# Designing a nanobody against a stress-response A/B barrel protein

The target is a stress-response A/B barrel domain-containing protein from Aspergillaceae.

Target sequence, possibly a single domain: MTIIHIVMFKFRPEVTEDHRDSIIQDLKAMKAMDCVKGHRLVVGGPSINTPPERSKGFQVTLLSFHENIAELQKYRDSDEHQSITRTRIFPHTEDLLRFDFEVAPEDEYMWSFHDQVVGK

Starting nanobody, numbered sequentially along the chain: QVQLVESGGGLVQAGGSLRLSCTASGRTSSIDLMAWFRQAPGKEREFLATVDWDSGKAYYMDSVKGRFTISRDKGKNTVYLQMDSLKPEDTAVYYCTAINISGPFKQYWGQGTQVTVSS

Backbone model:
Amino acid sequence: MTIIHIVMFKFRPEVTEDHRDSIIQDLKAMKAMDCVKGHRLVVGGPSINTPPERSKGFQVTLLSFHENIAELQKYRDSDEHQSITRTRIFPHTEDLLRFDFEVAPEDEYMWSFHDQVVGK
Amino acid sequence: QVQLVESGGGLVQAGGSLRLSCTASGRTSSIDLMAWFRQAPGKEREFLATVDWDSGKAYYMDSVKGRFTISRDKGKNTVYLQMDSLKPEDTAVYYCTAINISGPFKQYWGQGTQVTVSS
Repeated sequence: MTIIHIVMFKFRPEVTEDHRDSIIQDLKAMKAMDCVKGHRLVVGGPSINTPPERSKGFQVTLLSFHENIAELQKYRDSDEHQSITRTRIFPHTEDLLRFDFEVAPEDEYMWSFHDQVVGK
Repeated sequence: QVQLVESGGGLVQAGGSLRLSCTASGRTSSIDLMAWFRQAPGKEREFLATVDWDSGKAYYMDSVKGRFTISRDKGKNTVYLQMDSLKPEDTAVYYCTAINISGPFKQYWGQGTQVTVSS
């Protein structure tokens, strides 16, 4: 089953907007890896919620698709992911939330927008 | 909880060397990374280096690569920062951190140790 991988980041107060933007670019670059299903990886932030307290201080979210648990593990264990997380992210992070789940067969349409069949 | 105690700071001449230590106690079973930061007067805290606790693999910022070496001794629950070729610009309070990744994410900080490099 397809895995959706979700990570929300709360960075330490001393992390500037420019530093945060740099981290976002490093995260976005990981979509190029073959273990990211369809190269579907998005990074977003800041939250558009008002008031900002609704987001509980989390500022950036990564969402990615993986073919299965083994491909997600390959993503996490890759040299690219390990290097970026250990130097760019975890030392500057106050908290993070991970929430990974399997996509039910009936919901697989969510990632196949480009595959719409004309003439059903 | 994890408590961290740094030691080994002091006054050293430019070009000299110093070895910092940081010993972890408390709930140390979930430490995945240990790292060093520094903060010079009037500046933001700066990340320097991290070491993977299980593998011993080290990662460095360019500003210290080649001069500083991070290492760990799992049996002593201790991380080290060997600082060589010290410059007056290295004068700062040096902080040890421990990062739990495998459980709920958490970063713990030591009290800091002063390093002063005279010209």

All structures and effects on binding described here are computed, and none has been measured.

## Design 1

Problem: The binder's Leu33, in CDR1, rests against Arg86 and Phe90 on a target helix. What does Leu33 to Ile do?

Solution: The substitution is predicted to stabilize the complex and is carried forward. Ile33 keeps both partners, and the binder's Thr50 gains a hydrogen bond to the backbone of target Arg86. Branching closer to the main chain may let the neighboring residues settle better against the helix.

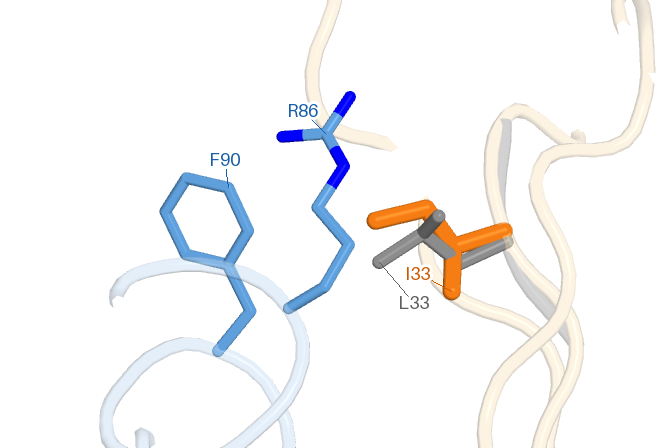
Leu33 to Ile is shown with the old side chain in gray, the new one in orange, and target Arg86 and Phe90 in blue. These views use one predicted model apiece and draw its polar contacts as dashes; the text follows the consensus of the predictions, so the two can differ.

## Design 2

Problem: The binder's Ser55, in CDR2, has no lasting contact with the target. How does Ser55 to Gly compare with the best design so far?

Solution: This design is expected to be a stronger binder, so Gly55 stays. Glycine makes no lasting contact either, leaving the gain unexplained by contacts. Its backbone freedom may suit the turn of the loop.

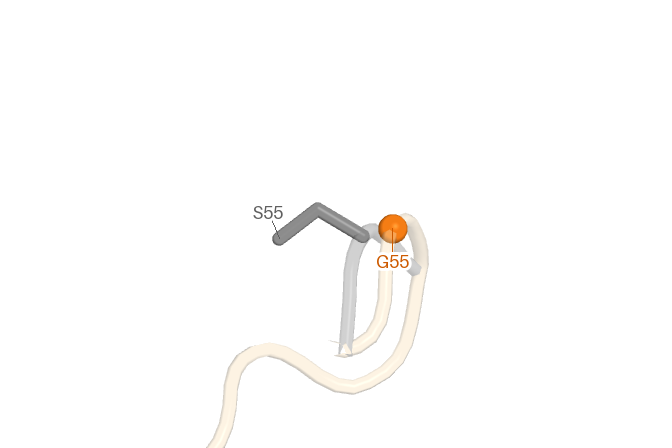
Ser55 to Gly is shown, with no target residue near enough to draw.

## Design 3

Problem: In CDR2, the binder's Asp52 forms a salt bridge with target Arg86. What follows from Asp52 to Pro?

Solution: Proline is predicted to destabilize the complex greatly, and Asp52 is kept. Pro52 touches Arg86 but cannot pair with its charge. The binder also loses the Thr50 hydrogen bond, Ile33's contact with target Phe90, and a salt bridge from Lys57 to target Asp79. The missing charge probably matters, and proline may also distort the loop.

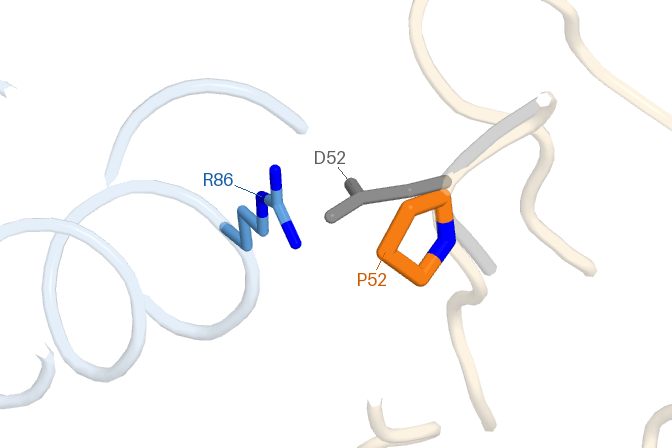
Asp52 to Pro is shown beside target Arg86.

## Design 4

Problem: The binder's Phe105, in CDR3, lies against target Phe90 and the stretch from Thr93 to Leu96. What is the effect of Phe105 to Tyr?

Solution: Predicted stability is essentially unchanged, and Phe105 remains. Tyrosine keeps the ring's contacts and adds hydrogen bonds to the backbone of target Phe90 and Thr93, while the binder's Gln107 also bonds to the Phe90 backbone. These bonds may only repay the cost of taking the hydroxyl out of water.

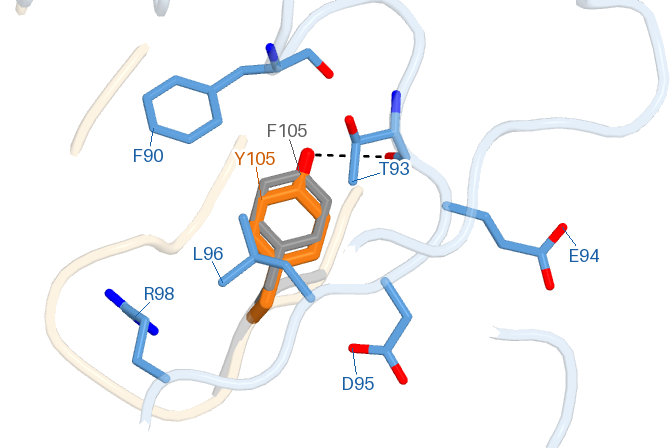
Phe105 to Tyr is shown among target Phe90, Thr93, Glu94, Asp95, Leu96 and Arg98.

## Design 5

Problem: The binder's Tyr59, in CDR2, covers Gln82, Ser83, Arg86 and Thr87 on the target helix. How does Tyr59 to Pro fare?

Solution: A much weaker binder is expected, and the substitution is dropped. Pro59 has no persistent target contact, and the binder's Phe47 and Thr50 lose touch with target Thr87 and Arg86, respectively. The broad tyrosine ring probably supports this whole side of the interface.

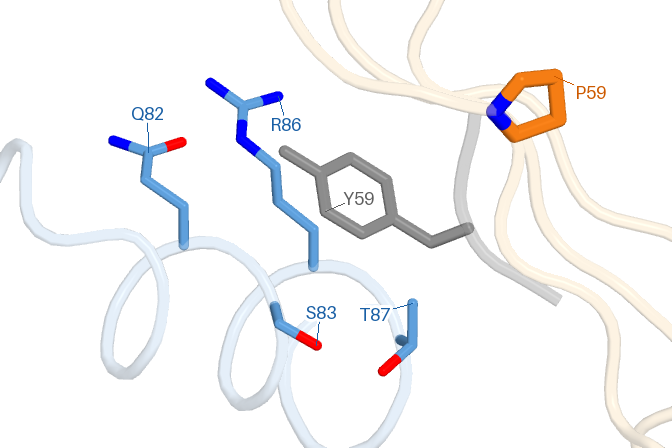
Tyr59 to Pro is shown with target Gln82, Ser83, Arg86 and Thr87.

## Design 6

Problem: The binder's Gln107, in CDR3, hydrogen bonds to the backbone of target Pro91. What happens with Gln107 to Met?

Solution: The design is expected to bind about as well as the best design so far, which keeps Gln107. Methionine gives up the bond and only grazes target Phe90, Pro91 and Thr93. That bond therefore seems to contribute little.

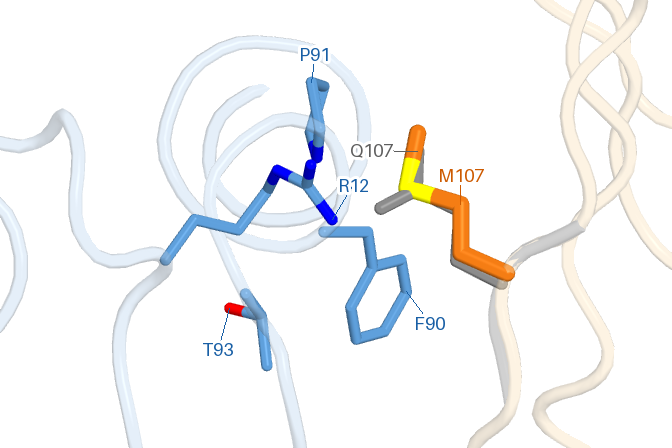
Gln107 to Met is shown near target Arg12, Phe90, Pro91 and Thr93.

## Design 7

Problem: The binder's Asp52 pairs with target Arg86, and its Phe105 contacts target Phe90 and Thr93 through Leu96. What do Asp52 to Ser and Phe105 to Tyr do together?

Solution: The pair is predicted to destabilize the complex severely, and neither is kept. Tyr105 repeats its contacts from Design 4, but Ser52 hardly reaches Arg86. The binder's Thr50 loses its hydrogen bond, and its Ile33 and Ile99 lose target Phe90. Since Tyr105 alone was neutral, the lost aspartate is the likely cause.

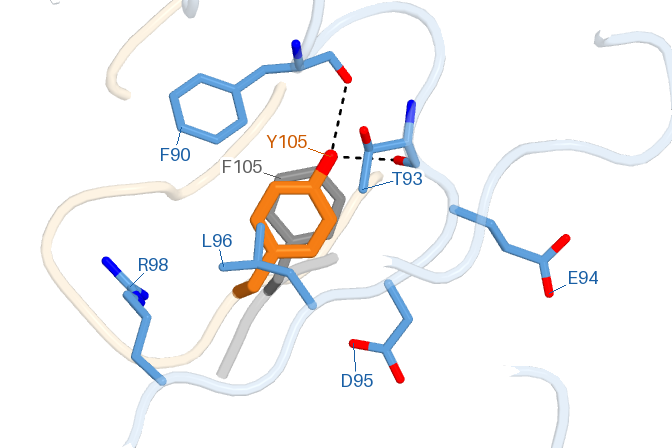
Phe105 to Tyr is shown with target Phe90, Thr93, Glu94, Asp95, Leu96 and Arg98.

## Design 8

Problem: In CDR3, the binder's Ile101 touches target Phe90, and the backbones of Ile101 and Gly103 hydrogen bond to target Arg98. What comes of Ile101 to Val with Gly103 to Tyr?

Solution: Together they are predicted to stabilize the complex, giving a new best design so far. Val101 keeps the isoleucine's contacts, while Tyr103 has no consistent target partner. The binder's Ser102 now makes a backbone bond to Arg98, and its Ile33 leaves target Arg86. The loop may sit more favorably, but this design alone cannot separate the substitutions.

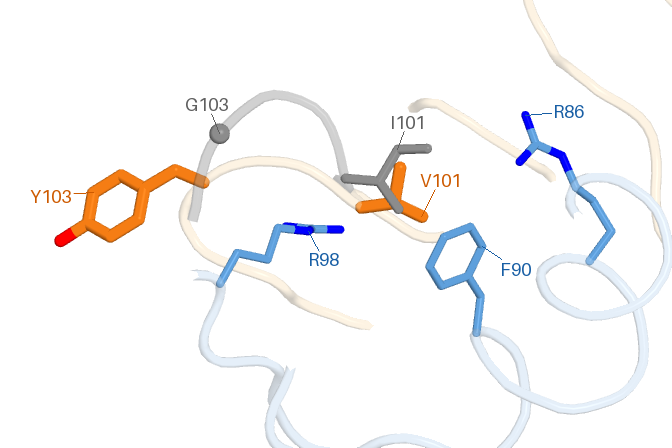
Ile101 to Val and Gly103 to Tyr are shown with target Arg86, Phe90 and Arg98.

## Design 9

Problem: The binder's Val101 touches target Phe90 and bonds through its backbone to target Arg98. What does Val101 to Ile do with Tyr103 in place?

Solution: Little change in binding is predicted, and Val101 stays. Isoleucine makes the same contacts, although the binder loses Ser102's bond to Arg98 and a salt bridge from framework Arg45 to target Glu14. Because this reversal costs little, Tyr103 probably accounts for the gain in Design 8, for reasons the contacts do not settle.

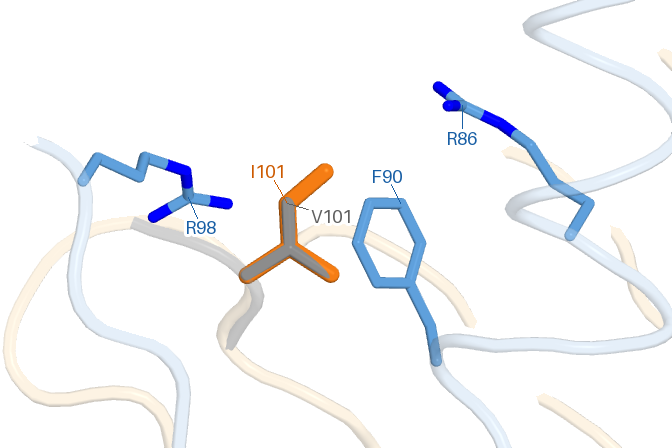
Val101 to Ile is shown near target Arg86, Phe90 and Arg98.

## Design 10

Problem: The binder's Val101 offers target Phe90 a nonpolar side chain. What happens with Val101 to Thr, similar in shape but polar?

Solution: The complex is predicted to be about as stable as before, so valine is retained. Thr101 preserves the Phe90 contact and the backbone bond to target Arg98, while the binder's Arg45 loses its salt bridge. The position apparently need not be purely hydrophobic.

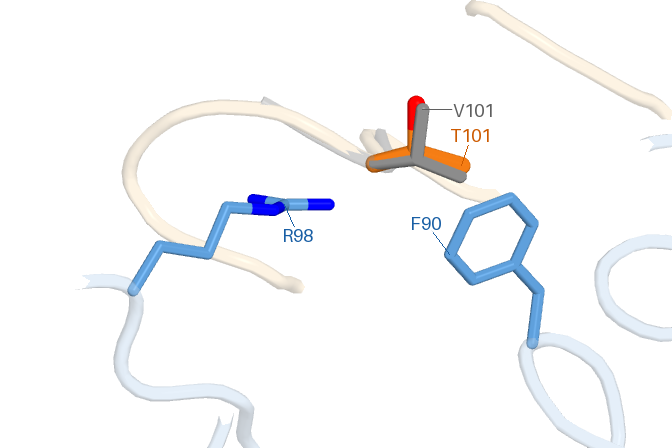
Val101 to Thr is shown with target Phe90 and Arg98.

## Design 11

Problem: In the best design so far, the binder's Tyr59 lies over target Gln82, Ser83 and Arg86. How does Tyr59 to Glu compare?

Solution: This design is expected to be a far weaker binder and is set aside. Glu59 touches only target Thr87, and the binder shifts. Its Asp32 and Ile33 reach target Arg86, with Asp32 forming a salt bridge, but framework Phe37, Arg45 and Phe47 lose target Pro91, Glu14 and Thr87, respectively. A flexible, charged side chain seems unable to replace the ring's flat surface.

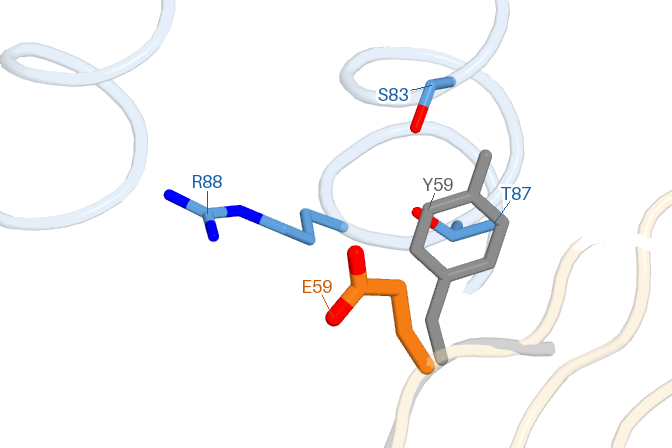
Tyr59 to Glu is shown near target Ser83, Thr87 and Arg88, with the old binder laid onto the new pose.

## Design 12

Problem: The binder's Val101 sits against target Phe90, with its backbone bonded to target Arg98. What is the effect of Val101 to His?

Solution: Predicted binding hardly moves, and Val101 remains. Histidine keeps both interactions. The binder's Arg45 loses its salt bridge but also moves away from the like charge of target Arg12. Tolerance of such varied side chains suggests that the backbone does much of the work at position 101.

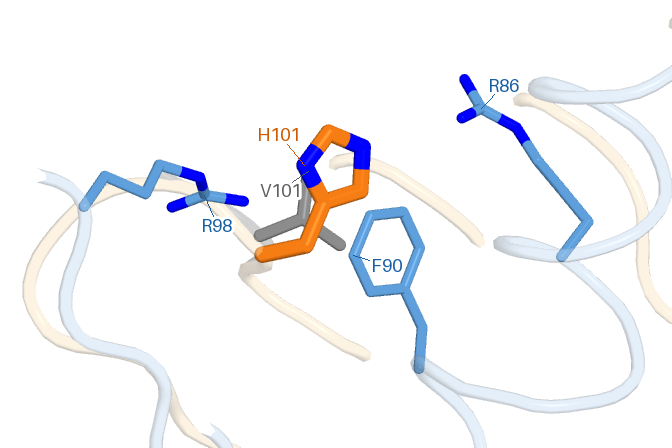
Val101 to His is shown with target Arg86, Phe90 and Arg98.

## Design 13

Problem: The binder's Thr50, in CDR2, touches target Arg86 and hydrogen bonds to its backbone, while its Phe105 spans target Phe90 and Thr93 through Leu96. What results from Thr50 to Ile with Phe105 to Leu?

Solution: A large destabilization of the complex is predicted, and both are discarded. Ile50 touches target Arg86 and Pro91 but has no hydroxyl for the bond. Leu105 contacts only target Asp95 and Leu96, with a backbone bond to Asp95, and the binder's Arg45 loses its salt bridge. Either the missing hydroxyl or the missing ring could be responsible, or both.

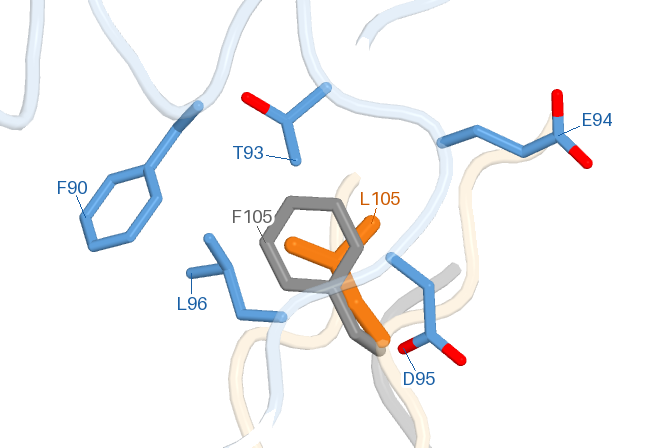
Phe105 to Leu is shown with target Phe90, Thr93, Glu94, Asp95 and Leu96.

## Design 14

Problem: The binder's Ser102, in CDR3, bonds through its backbone to target Arg98. What does Ser102 to Arg do?

Solution: The design is expected to be neither a stronger nor a weaker binder, and Ser102 is kept. The backbone bond survives, and the long side chain adds no contact. It may point toward solvent, keeping its charge clear of Arg98.

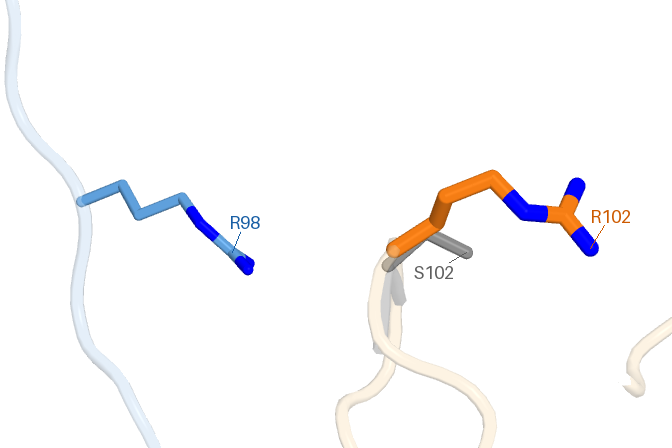
Ser102 to Arg is shown beside target Arg98.

## Design 15

Problem: The ring of the binder's Phe105 reaches from target Phe90 to the strand holding Glu94, Asp95 and Leu96. How does Phe105 to Val fare?

Solution: Valine is predicted to destabilize the complex, so Phe105 stays. Val105 rests only against target Asp95 and forms a backbone-to-backbone bond with target Glu94. The binder's Ser102 loses its bond to target Arg98, and its Arg45 leaves target Arg12 and Glu14. Valine is probably too small for a space that phenylalanine and tyrosine both fill.

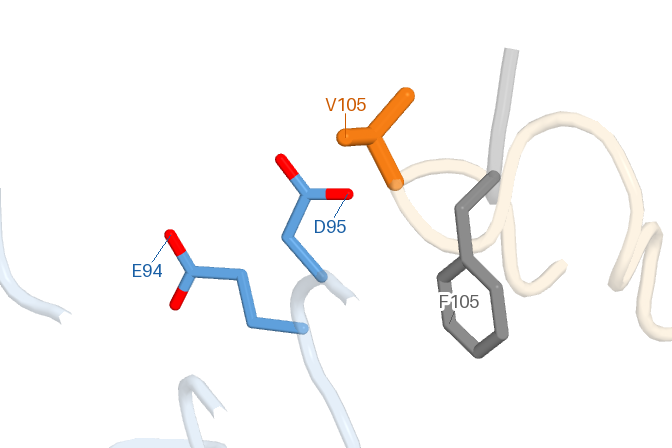
Phe105 to Val is shown near target Glu94 and Asp95, with the old binder laid onto the new pose.

## Design 16

Problem: The binder's Tyr59 covers target Gln82, Ser83 and Arg86, and its Val101 contacts target Phe90 and Arg98. What follows from Tyr59 to Gln with Val101 to Leu?

Solution: The result is expected to be a much weaker binder, and neither substitution is adopted. Gln59 touches target Ser83, Arg86 and Thr87, while Leu101 keeps valine's contacts. The binder's Ile33 regains Arg86, but the Thr50 hydrogen bond, the Arg45 salt bridge and Phe47's contact with target His92 disappear. The loss fits the earlier sensitivity of position 59, though neither substitution is tested alone.

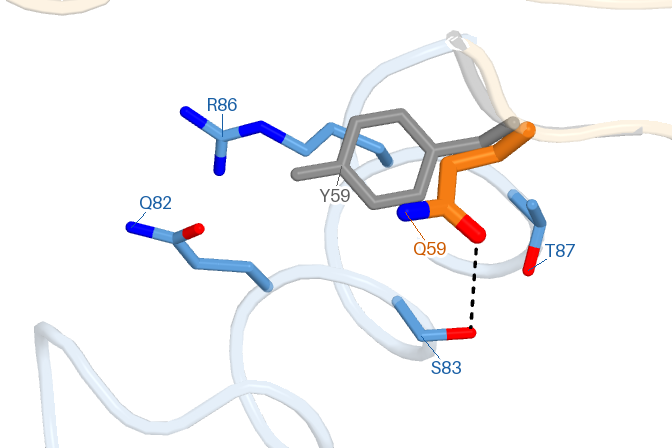
Tyr59 to Gln is shown with target Gln82, Ser83, Arg86 and Thr87.

## What this target wants from a binder

The best overall is Design 8, which carries Leu33 to Ile, Ser55 to Gly, Ile101 to Val and Gly103 to Tyr. It is expected to be a far stronger binder than the start, and its interface is predicted with confidence.

Final sequence: QVQLVESGGGLVQAGGSLRLSCTASGRTSSIDIMAWFRQAPGKEREFLATVDWDGGKAYYMDSVKGRFTISRDKGKNTVYLQMDSLKPEDTAVYYCTAINVSYPFKQYWGQGTQVTVSS

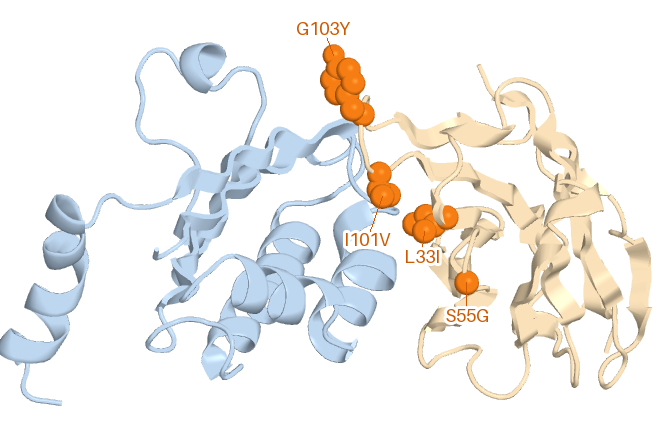
The final complex is shown with the target in pale blue, the binder in pale orange, and side chains that differ from the start as orange spheres.

The predictions favor a close fit around the target helix bearing Arg86 and Phe90. Arg86 meets an acidic side chain at binder position 52, an aromatic ring at 59, and Thr50, whose hydroxyl can bond to its backbone. Target Phe90 is surrounded by the binder's Ile33, Ile99, Val101 and Phe105, with position 105 favoring phenylalanine or tyrosine to reach the adjoining strand. The binder's framework Phe37 and Phe47 cover target Pro91 and His92.

Binder positions 101 and 102 hold target Arg98 through their backbones and, like position 107, tolerate the side chains tried singly. The models also favor Gly55 and probably Tyr103, although neither keeps a lasting target contact.

The predictions argue against removing the charge at binder position 52, replacing the ring at 59, or shrinking 105. Extra hydrogen bonds or salt bridges do not by themselves ensure a more stable predicted complex.